The surface this nanobody covers on its target, an HMA domain-containing protein from Clostridium, runs along one face of a helix, through the loop after it and onto a strand, taking in part of a second helix as well. It mixes charged side chains, small hydrophobic ones and exposed backbone.

Target sequence: MKSLLKVANLNTNDDVISIREAVAHNEGVIACEVSLSKKEVSVVYDDKSITEDKIIISIEEVGYSII

Starting nanobody: QWQLVESGGGLVQAGGSLRLSCTASGFTVSDYGHGWYRQTAGNEREWVALILRLGKTKYADSVKGRFTISRDNAKNTVYLQMNSLKPEDTAVYYCTALDVPEDSPLVTKYWGQGTPVTVSS

Predicted starting complex, target first:
Amino acid sequence: MKSLLKVANLNTNDDVISIREAVAHNEGVIACEVSLSKKEVSVVYDDKSITEDKIIISIEEVGYSII
Amino acid sequence: QWQLVESGGGLVQAGGSLRLSCTASGFTVSDYGHGWYRQTAGNEREWVALILRLGKTKYADSVKGRFTISRDNAKNTVYLQMNSLKPEDTAVYYCTALDVPEDSPLVTKYWGQGTPVTVSS
């Protein structure tokens, strides 16, 4: 599964690092790419292990807003 | 070469406290995010706590206010301080490190061997 998420307050390289780590701690995440210029997070994950909603919650819990 | 070794587990009475340690070798703990997970018999591993590389922390709802994750960069060690322990906290606790390299979208999670914690009533 691949999900593309828009993030409202993705502004700095520190935000990129924080989002990648917040996503990566979840079981079943294979890859996470963050585009600062597009304010987008692209996640490849095993949908038998994790859902998109849990990925979204993980990003929001570290202070970011998914649009 | 990368290793995580947990210690500090044991038997403790309900209401007691315990501090788990996770000592890293082969890398510097401050360069990566870290987490604690736990697993009870017959169940999947459950996330407990996370500390991001930049210092922000998050906790599972079941442990908020009771557990604290921290790190000591001088000792290359990540800690889990567990207070107000309950029998349902009984599990094998695992430390993790999150490798999210700048030049790759791939993510890798490294695991320790686990340290058992038993909370008796």

Residues are numbered sequentially along each chain, without an antibody numbering scheme. Every structure here, and every rise or fall in binding, is a computed prediction that no measurement has confirmed. Each round makes one mutation in the reference, the best design so far.

What happens when K58V replaces a lysine in the binder's CDR2 with a short, branched side chain?

Prediction: K58V scores above the starting design and becomes the reference. The lysine lies against target E61 and V62 and hydrogen-bonds to the E61 backbone. Valine keeps contact with E61 without that bond, and binder K56 loses its bond to the V62 backbone. These losses do not explain the gain.

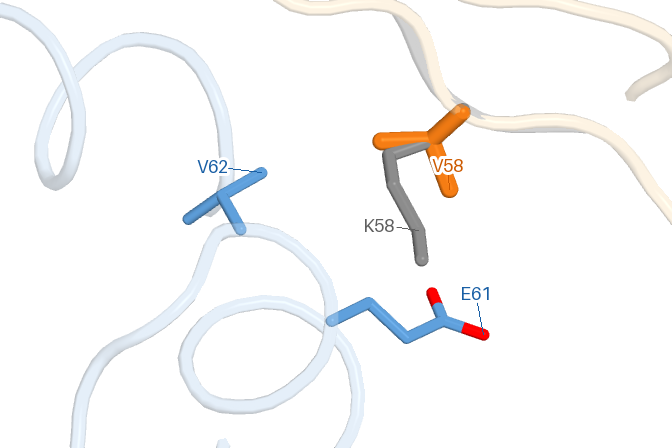
K58V beside target E61 and V62, with the old side chain gray, the new one orange and target residues blue. Only one of the repeated predictions is pictured each time, with dashes for its possible hydrogen bonds; the text follows the consensus of the predictions, so the two can differ.

How does K109L fare, trading a charge in CDR3 for a hydrocarbon?

Prediction: It scores above the reference and is carried forward with K58V. Leucine gives up a salt bridge with target E27 and a hydrogen bond to the target H25 backbone, but rests against both residues. Binder W111 now reaches E27, while target E21 gains a salt bridge with binder R53 and contact with binder V100. The broader fit may outweigh the lost polar bonds.

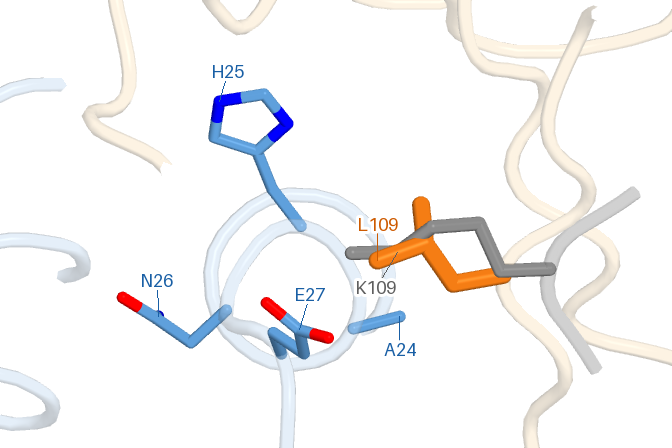
K109L with target A24, H25, N26 and E27.

What does Y32V do by removing an aromatic ring from CDR1?

Prediction: The variant scores level with the reference, which stays. Tyrosine and valine both merely graze target E21, so the ring probably contributes little. Elsewhere, binder R53 settles against E21 and binder V100 loses its backbone hydrogen bond to target R20.

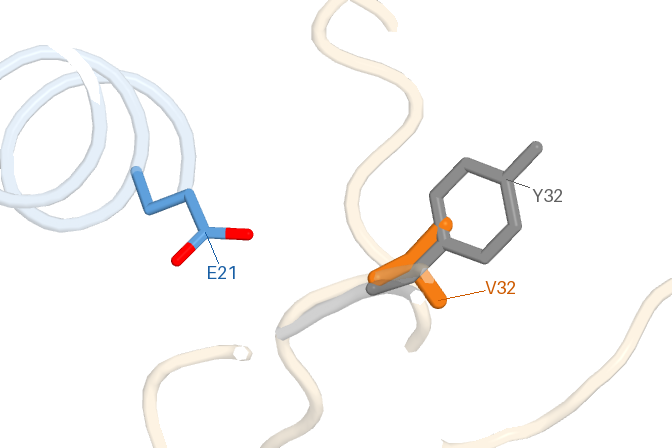
Y32V near target E21.

And if L50V shortens a CDR2 leucine by one carbon?

Prediction: This round scores below the reference. Either side chain touches target H25, but valine may cover the histidine ring less fully. Binder L52 gains contact with target E21, and the bond from binder V100 to target R20 goes.

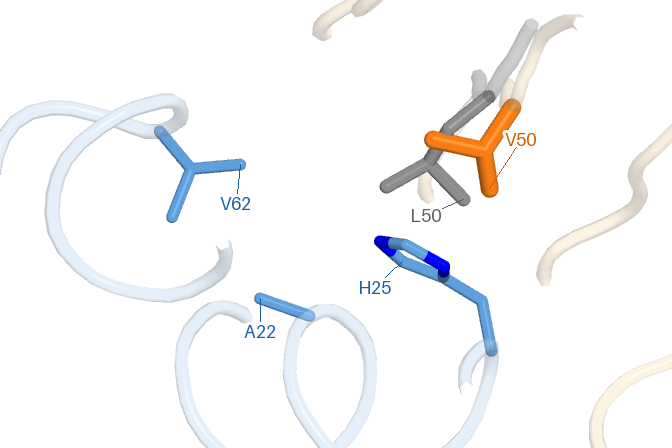
L50V with target A22, H25 and V62.

What follows when V107W puts a large indole in CDR3?

Prediction: Tryptophan scores below valine. Binder V107 nestles against target A24 and V29 and pairs its backbone with that of target I30. Tryptophan extends the contact across target I30, A31 and C32, but the backbone bond disappears, as does the salt bridge between binder R53 and target E21. Its bulk seems to push the loop out of alignment with the strand.

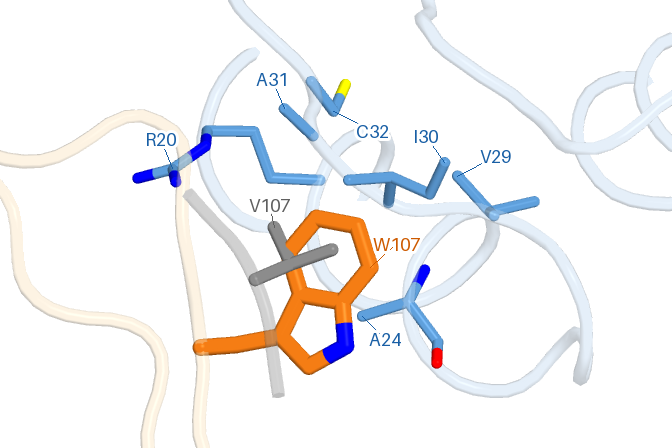
V107W with target A24 and V29 through C32.

How does CDR2 respond to L52F, an aromatic ring in place of leucine?

Prediction: L52F scores far below the reference. Leucine touches target S18 and V62, and phenylalanine adds target E21 and A22. However, binder G33 loses its backbone hydrogen bond to E21, and binder V58 parts from target E61. The ring may act as a wedge, gaining contact at its neighbors' expense.

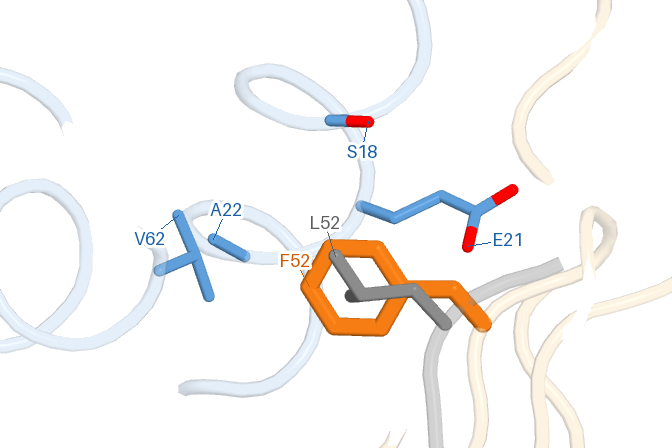
L52F among target S18, E21, A22 and V62.

What if V107A trims the CDR3 valine to a methyl group?

Prediction: The result scores below the reference. Alanine only brushes target A24, losing both the contact with target V29 and the backbone bond to target I30. Binder V100 and P105 also release target R20, which suggests that valine helps seat the whole loop.

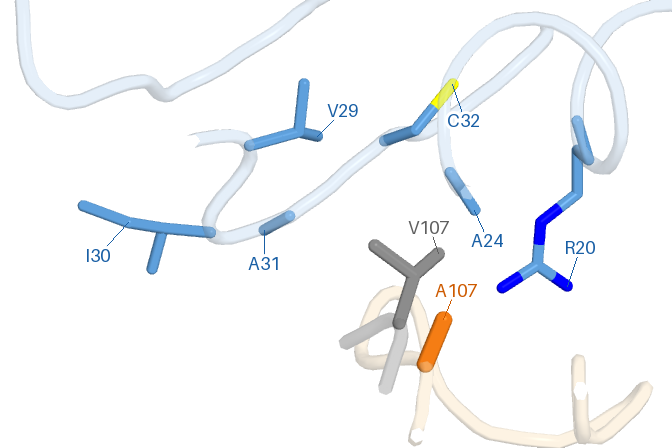
V107A with target R20, A24, V29 and I30.

What comes of introducing a carboxylate with L109D?

Prediction: It scores far below the reference. Leucine lies against target H25 and E27, whereas the aspartate variant cannot be placed reliably on the target. Repulsion from E27 is a plausible cause, though there is no dependable structure to show it.

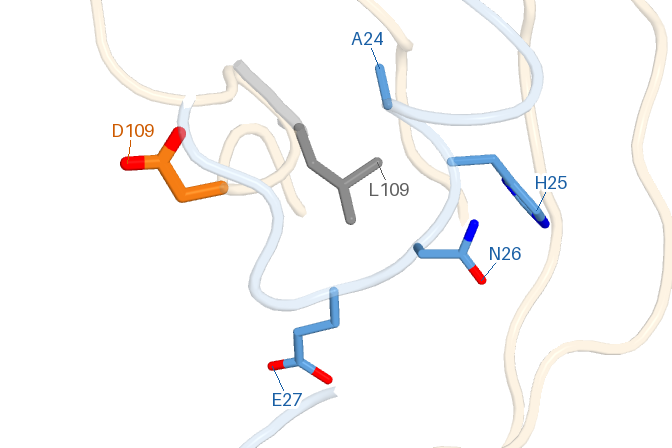
L109D laid onto the earlier design's pose, with target A24 through E27.

How does G33K turn out, giving a CDR1 glycine a long, positive side chain?

Prediction: Lysine scores far below glycine. Binder G33 hydrogen-bonds through its backbone to target E21, and the variant yields no trustworthy complex. Although lysine could in principle pair with a glutamate, such a close backbone approach probably leaves it no room.

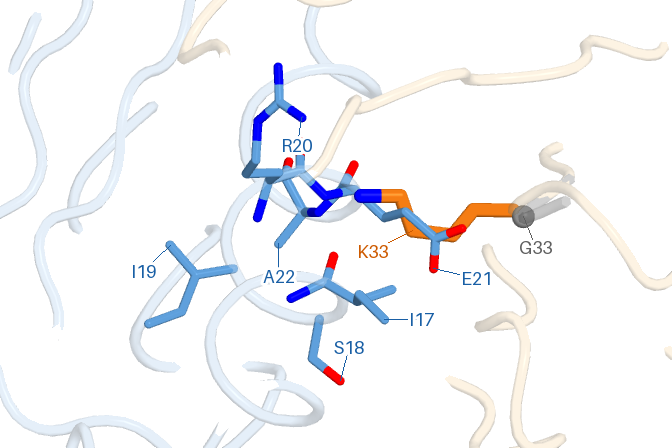
G33K laid onto the earlier design's pose, with target I17 through A22.

What about L109Q, which brings in a polar but uncharged amide?

Prediction: The two score about the same, and leucine stays. Glutamine keeps contact with target H25 and hydrogen-bonds to its backbone, but no longer leans on target E27. Binder L98 also picks up target A24. The gains and the loss may roughly cancel.

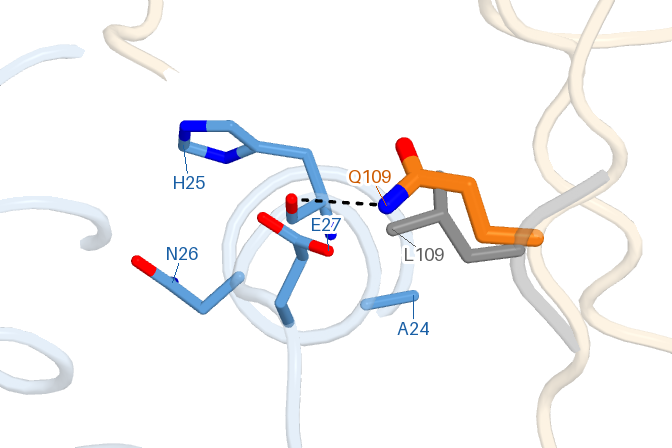
L109Q beside target H25 and E27.

Where does P101Y land, exchanging a CDR3 proline for tyrosine?

Prediction: It scores far below the reference. Both residues make a backbone hydrogen bond to target R20, and binder L98 gains contact with target A24, so the contacts leave the drop unexplained. Proline restricts backbone rotation and may hold this loop in a useful shape.

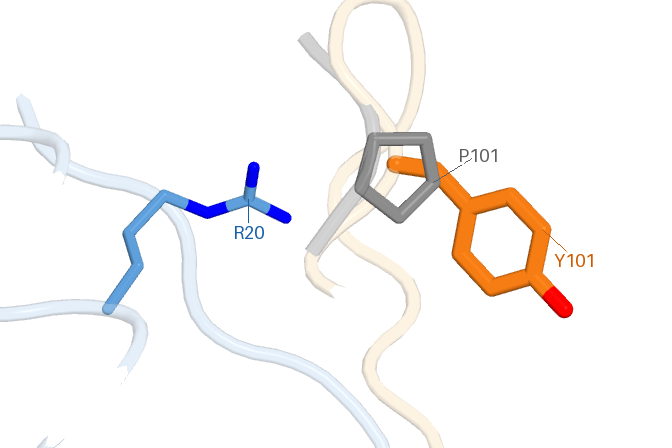
P101Y next to target R20.

What is the effect of G33N, a compact, neutral side chain in CDR1?

Prediction: G33N scores far below the reference. Where glycine offers its backbone to target E21, the asparagine variant finds no convincing placement. With lysine faring similarly, the likely requirement is glycine's small size or its unusual backbone freedom.

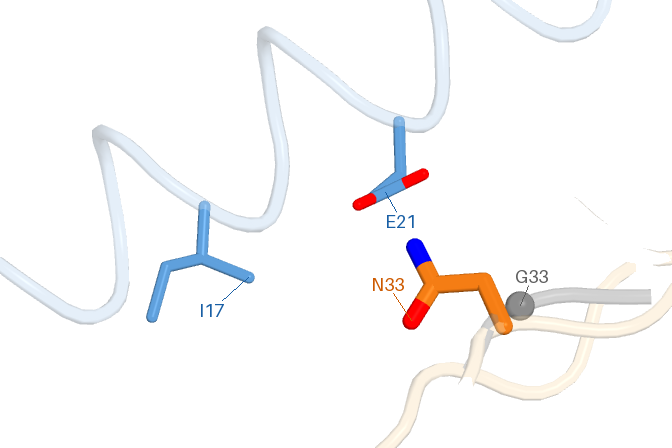
G33N with target I17 and E21.

What changes when V100A takes two methyl groups out of CDR3?

Prediction: Alanine scores below the reference. The backbone hydrogen bond to target R20 survives, but valine's side-chain contact with target R20 and E21 is gone, and binder L54 newly touches target I17. Charged residues have hydrocarbon stems, and covering these appears to be valine's contribution.

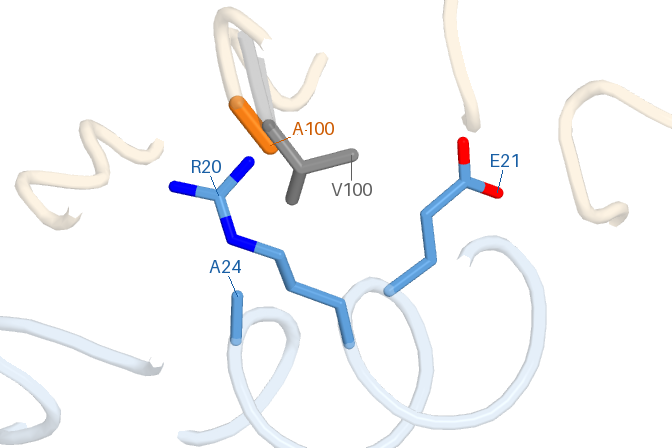
V100A with target R20, E21 and A24.

How does V107P compare, with its side chain closed into a ring?

Prediction: Proline scores below valine. It retains target A24 but loses target V29 and the backbone bond to target I30, perhaps because it has no amide hydrogen to donate. Binder V100 and P105 lose their bonds to target R20, and binder D61 comes near the like-charged target E61. Loss of the I30 bond is common to tryptophan, alanine and proline.

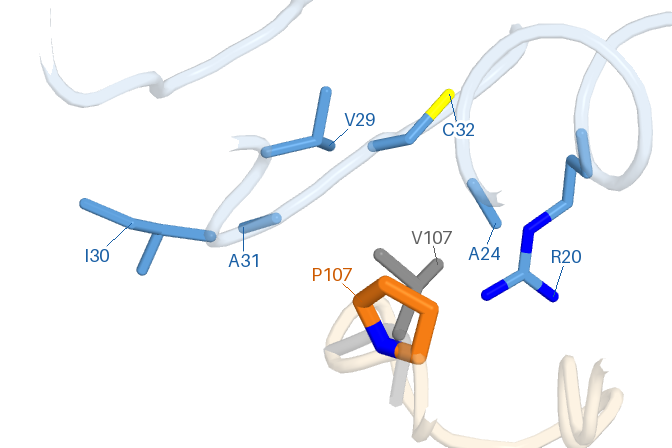
V107P with target R20, A24, V29 and I30.

And what does proline do in CDR2, as R53P?

Prediction: This mutation scores far below the reference. Arginine rests on target I17 and holds target E21 through both a salt bridge and a backbone hydrogen bond. No reliable complex emerges with proline, whose lack of both charge and amide hydrogen probably breaks that hold.

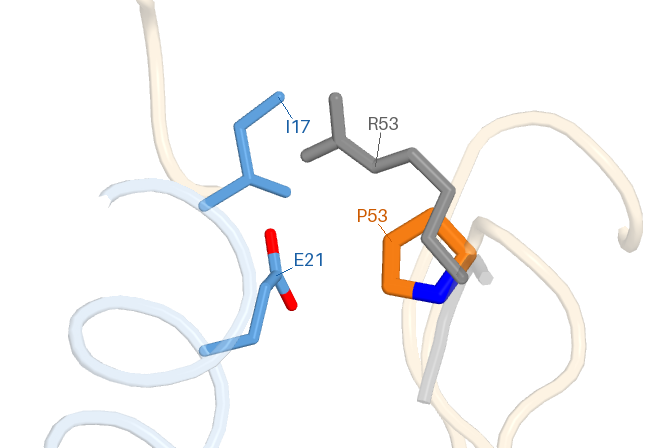
R53P beside target I17 and E21.

What results when P105Q turns a CDR3 proline into glutamine?

Prediction: It scores on a par with the reference and is not kept. The backbone bonds to target R20 and C32 persist, and glutamine adds contact with target E33. This position seems to work mainly through its backbone.

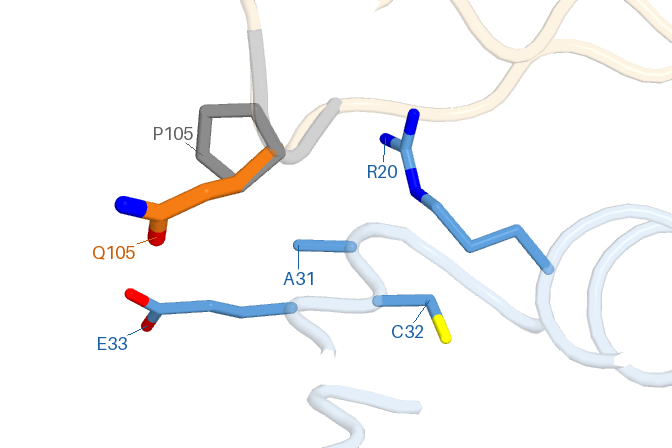
P105Q with target R20, A31, C32 and E33.

How does L106W do, enlarging the next residue along?

Prediction: Tryptophan scores about even with leucine, leaving the reference unchanged. Leucine skims target R20, I30 and A31, while tryptophan makes fuller contact with I30 and A31. Binder V100 loses its bond to R20. There is apparently room for bulk here, but little reward.

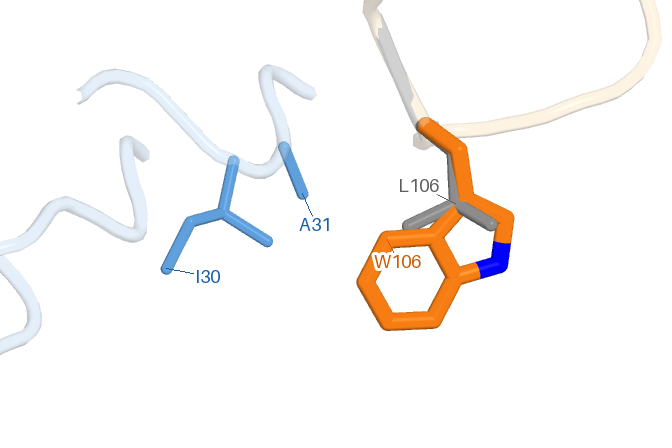
L106W near target I30 and A31.

What happens when V58H places an imidazole in CDR2?

Prediction: V58H scores above the reference and takes its place. In the reference, valine touches target E61 and V62. Histidine stays against V62 and hydrogen-bonds to the E61 backbone. Binder L98 gains target A24, while binder W47 and K56 lose contact with target H25 and V62, respectively, and binder V100 loses its bond to target R20. Lysine also bonds to the E61 backbone, so histidine's advantage may lie in doing so with a less flexible side chain.

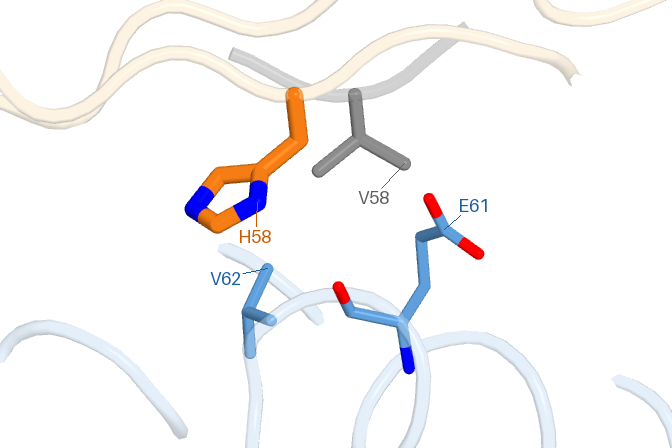
V58H beside target E61 and V62.

With binder H58 in place, how does the phenol ring of L109Y fare?

Prediction: Tyrosine scores far below leucine. Leucine fits against target H25 and E27, but the variant has no dependable bound arrangement. A long, rigid ring may be too much for the space beside this target loop.

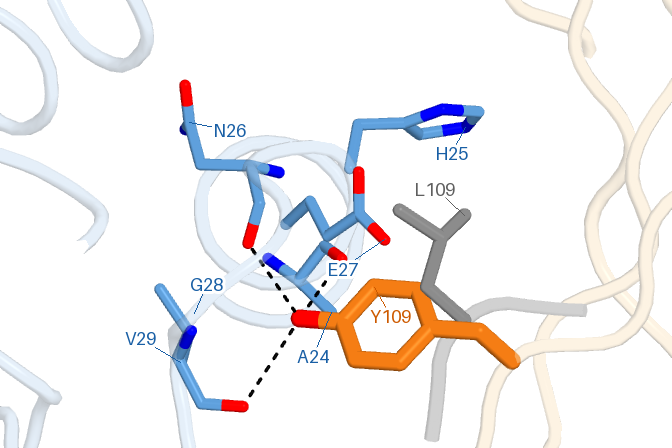
L109Y laid onto the earlier design's pose, with target A24 through V29.

The best design overall carries K58H/K109L relative to the start. It scores far above the starting nanobody, and its interface is predicted with confidence.

Final sequence: QWQLVESGGGLVQAGGSLRLSCTASGFTVSDYGHGWYRQTAGNEREWVALILRLGKTHYADSVKGRFTISRDNAKNTVYLQMNSLKPEDTAVYYCTALDVPEDSPLVTLYWGQGTPVTVSS

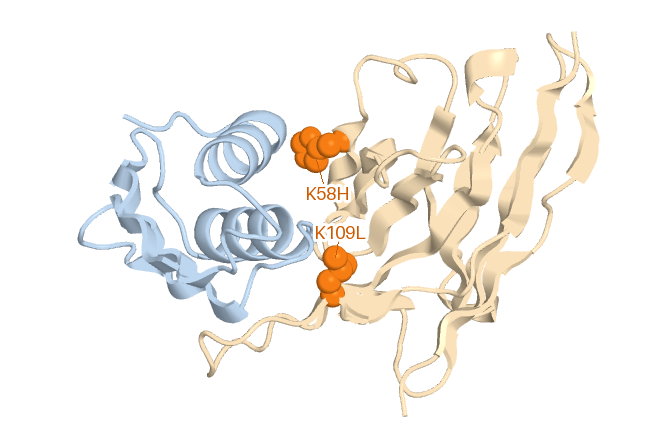
The whole final complex, with the target pale blue, the binder pale orange and the changed side chains, H58 and L109, as orange spheres.

What, then, does this target want from a binder? Along its first helix, the predictions favor binder G33 and R53 offering their backbones to target E21, with medium-sized aliphatic side chains around them: binder L50 on target H25, L52 on target S18, and V100 on target R20 and E21. At the strand they favor binder V107, which fits target A24 and V29 while its backbone pairs with target I30. Binder P101 is also preferred, possibly for loop shape.

At binder position 58, histidine ranks highest, touching target V62 and bonding to the E61 backbone. Binder position 109 does best with a medium-sized, uncharged side chain, leucine or glutamine, against target H25. Binder positions 32, 105 and 106 tolerate the substitutions tried.

On the binder, the predictions argue against adding a side chain at 33, aromatic rings at 52, 101, 107 or 109, an acid at 109, proline at 53 or 107, and shortening 50, 100 or 107. They tend to favor side chains that fit while preserving the backbone bonds to target E21 and I30 over those that simply touch more of the target.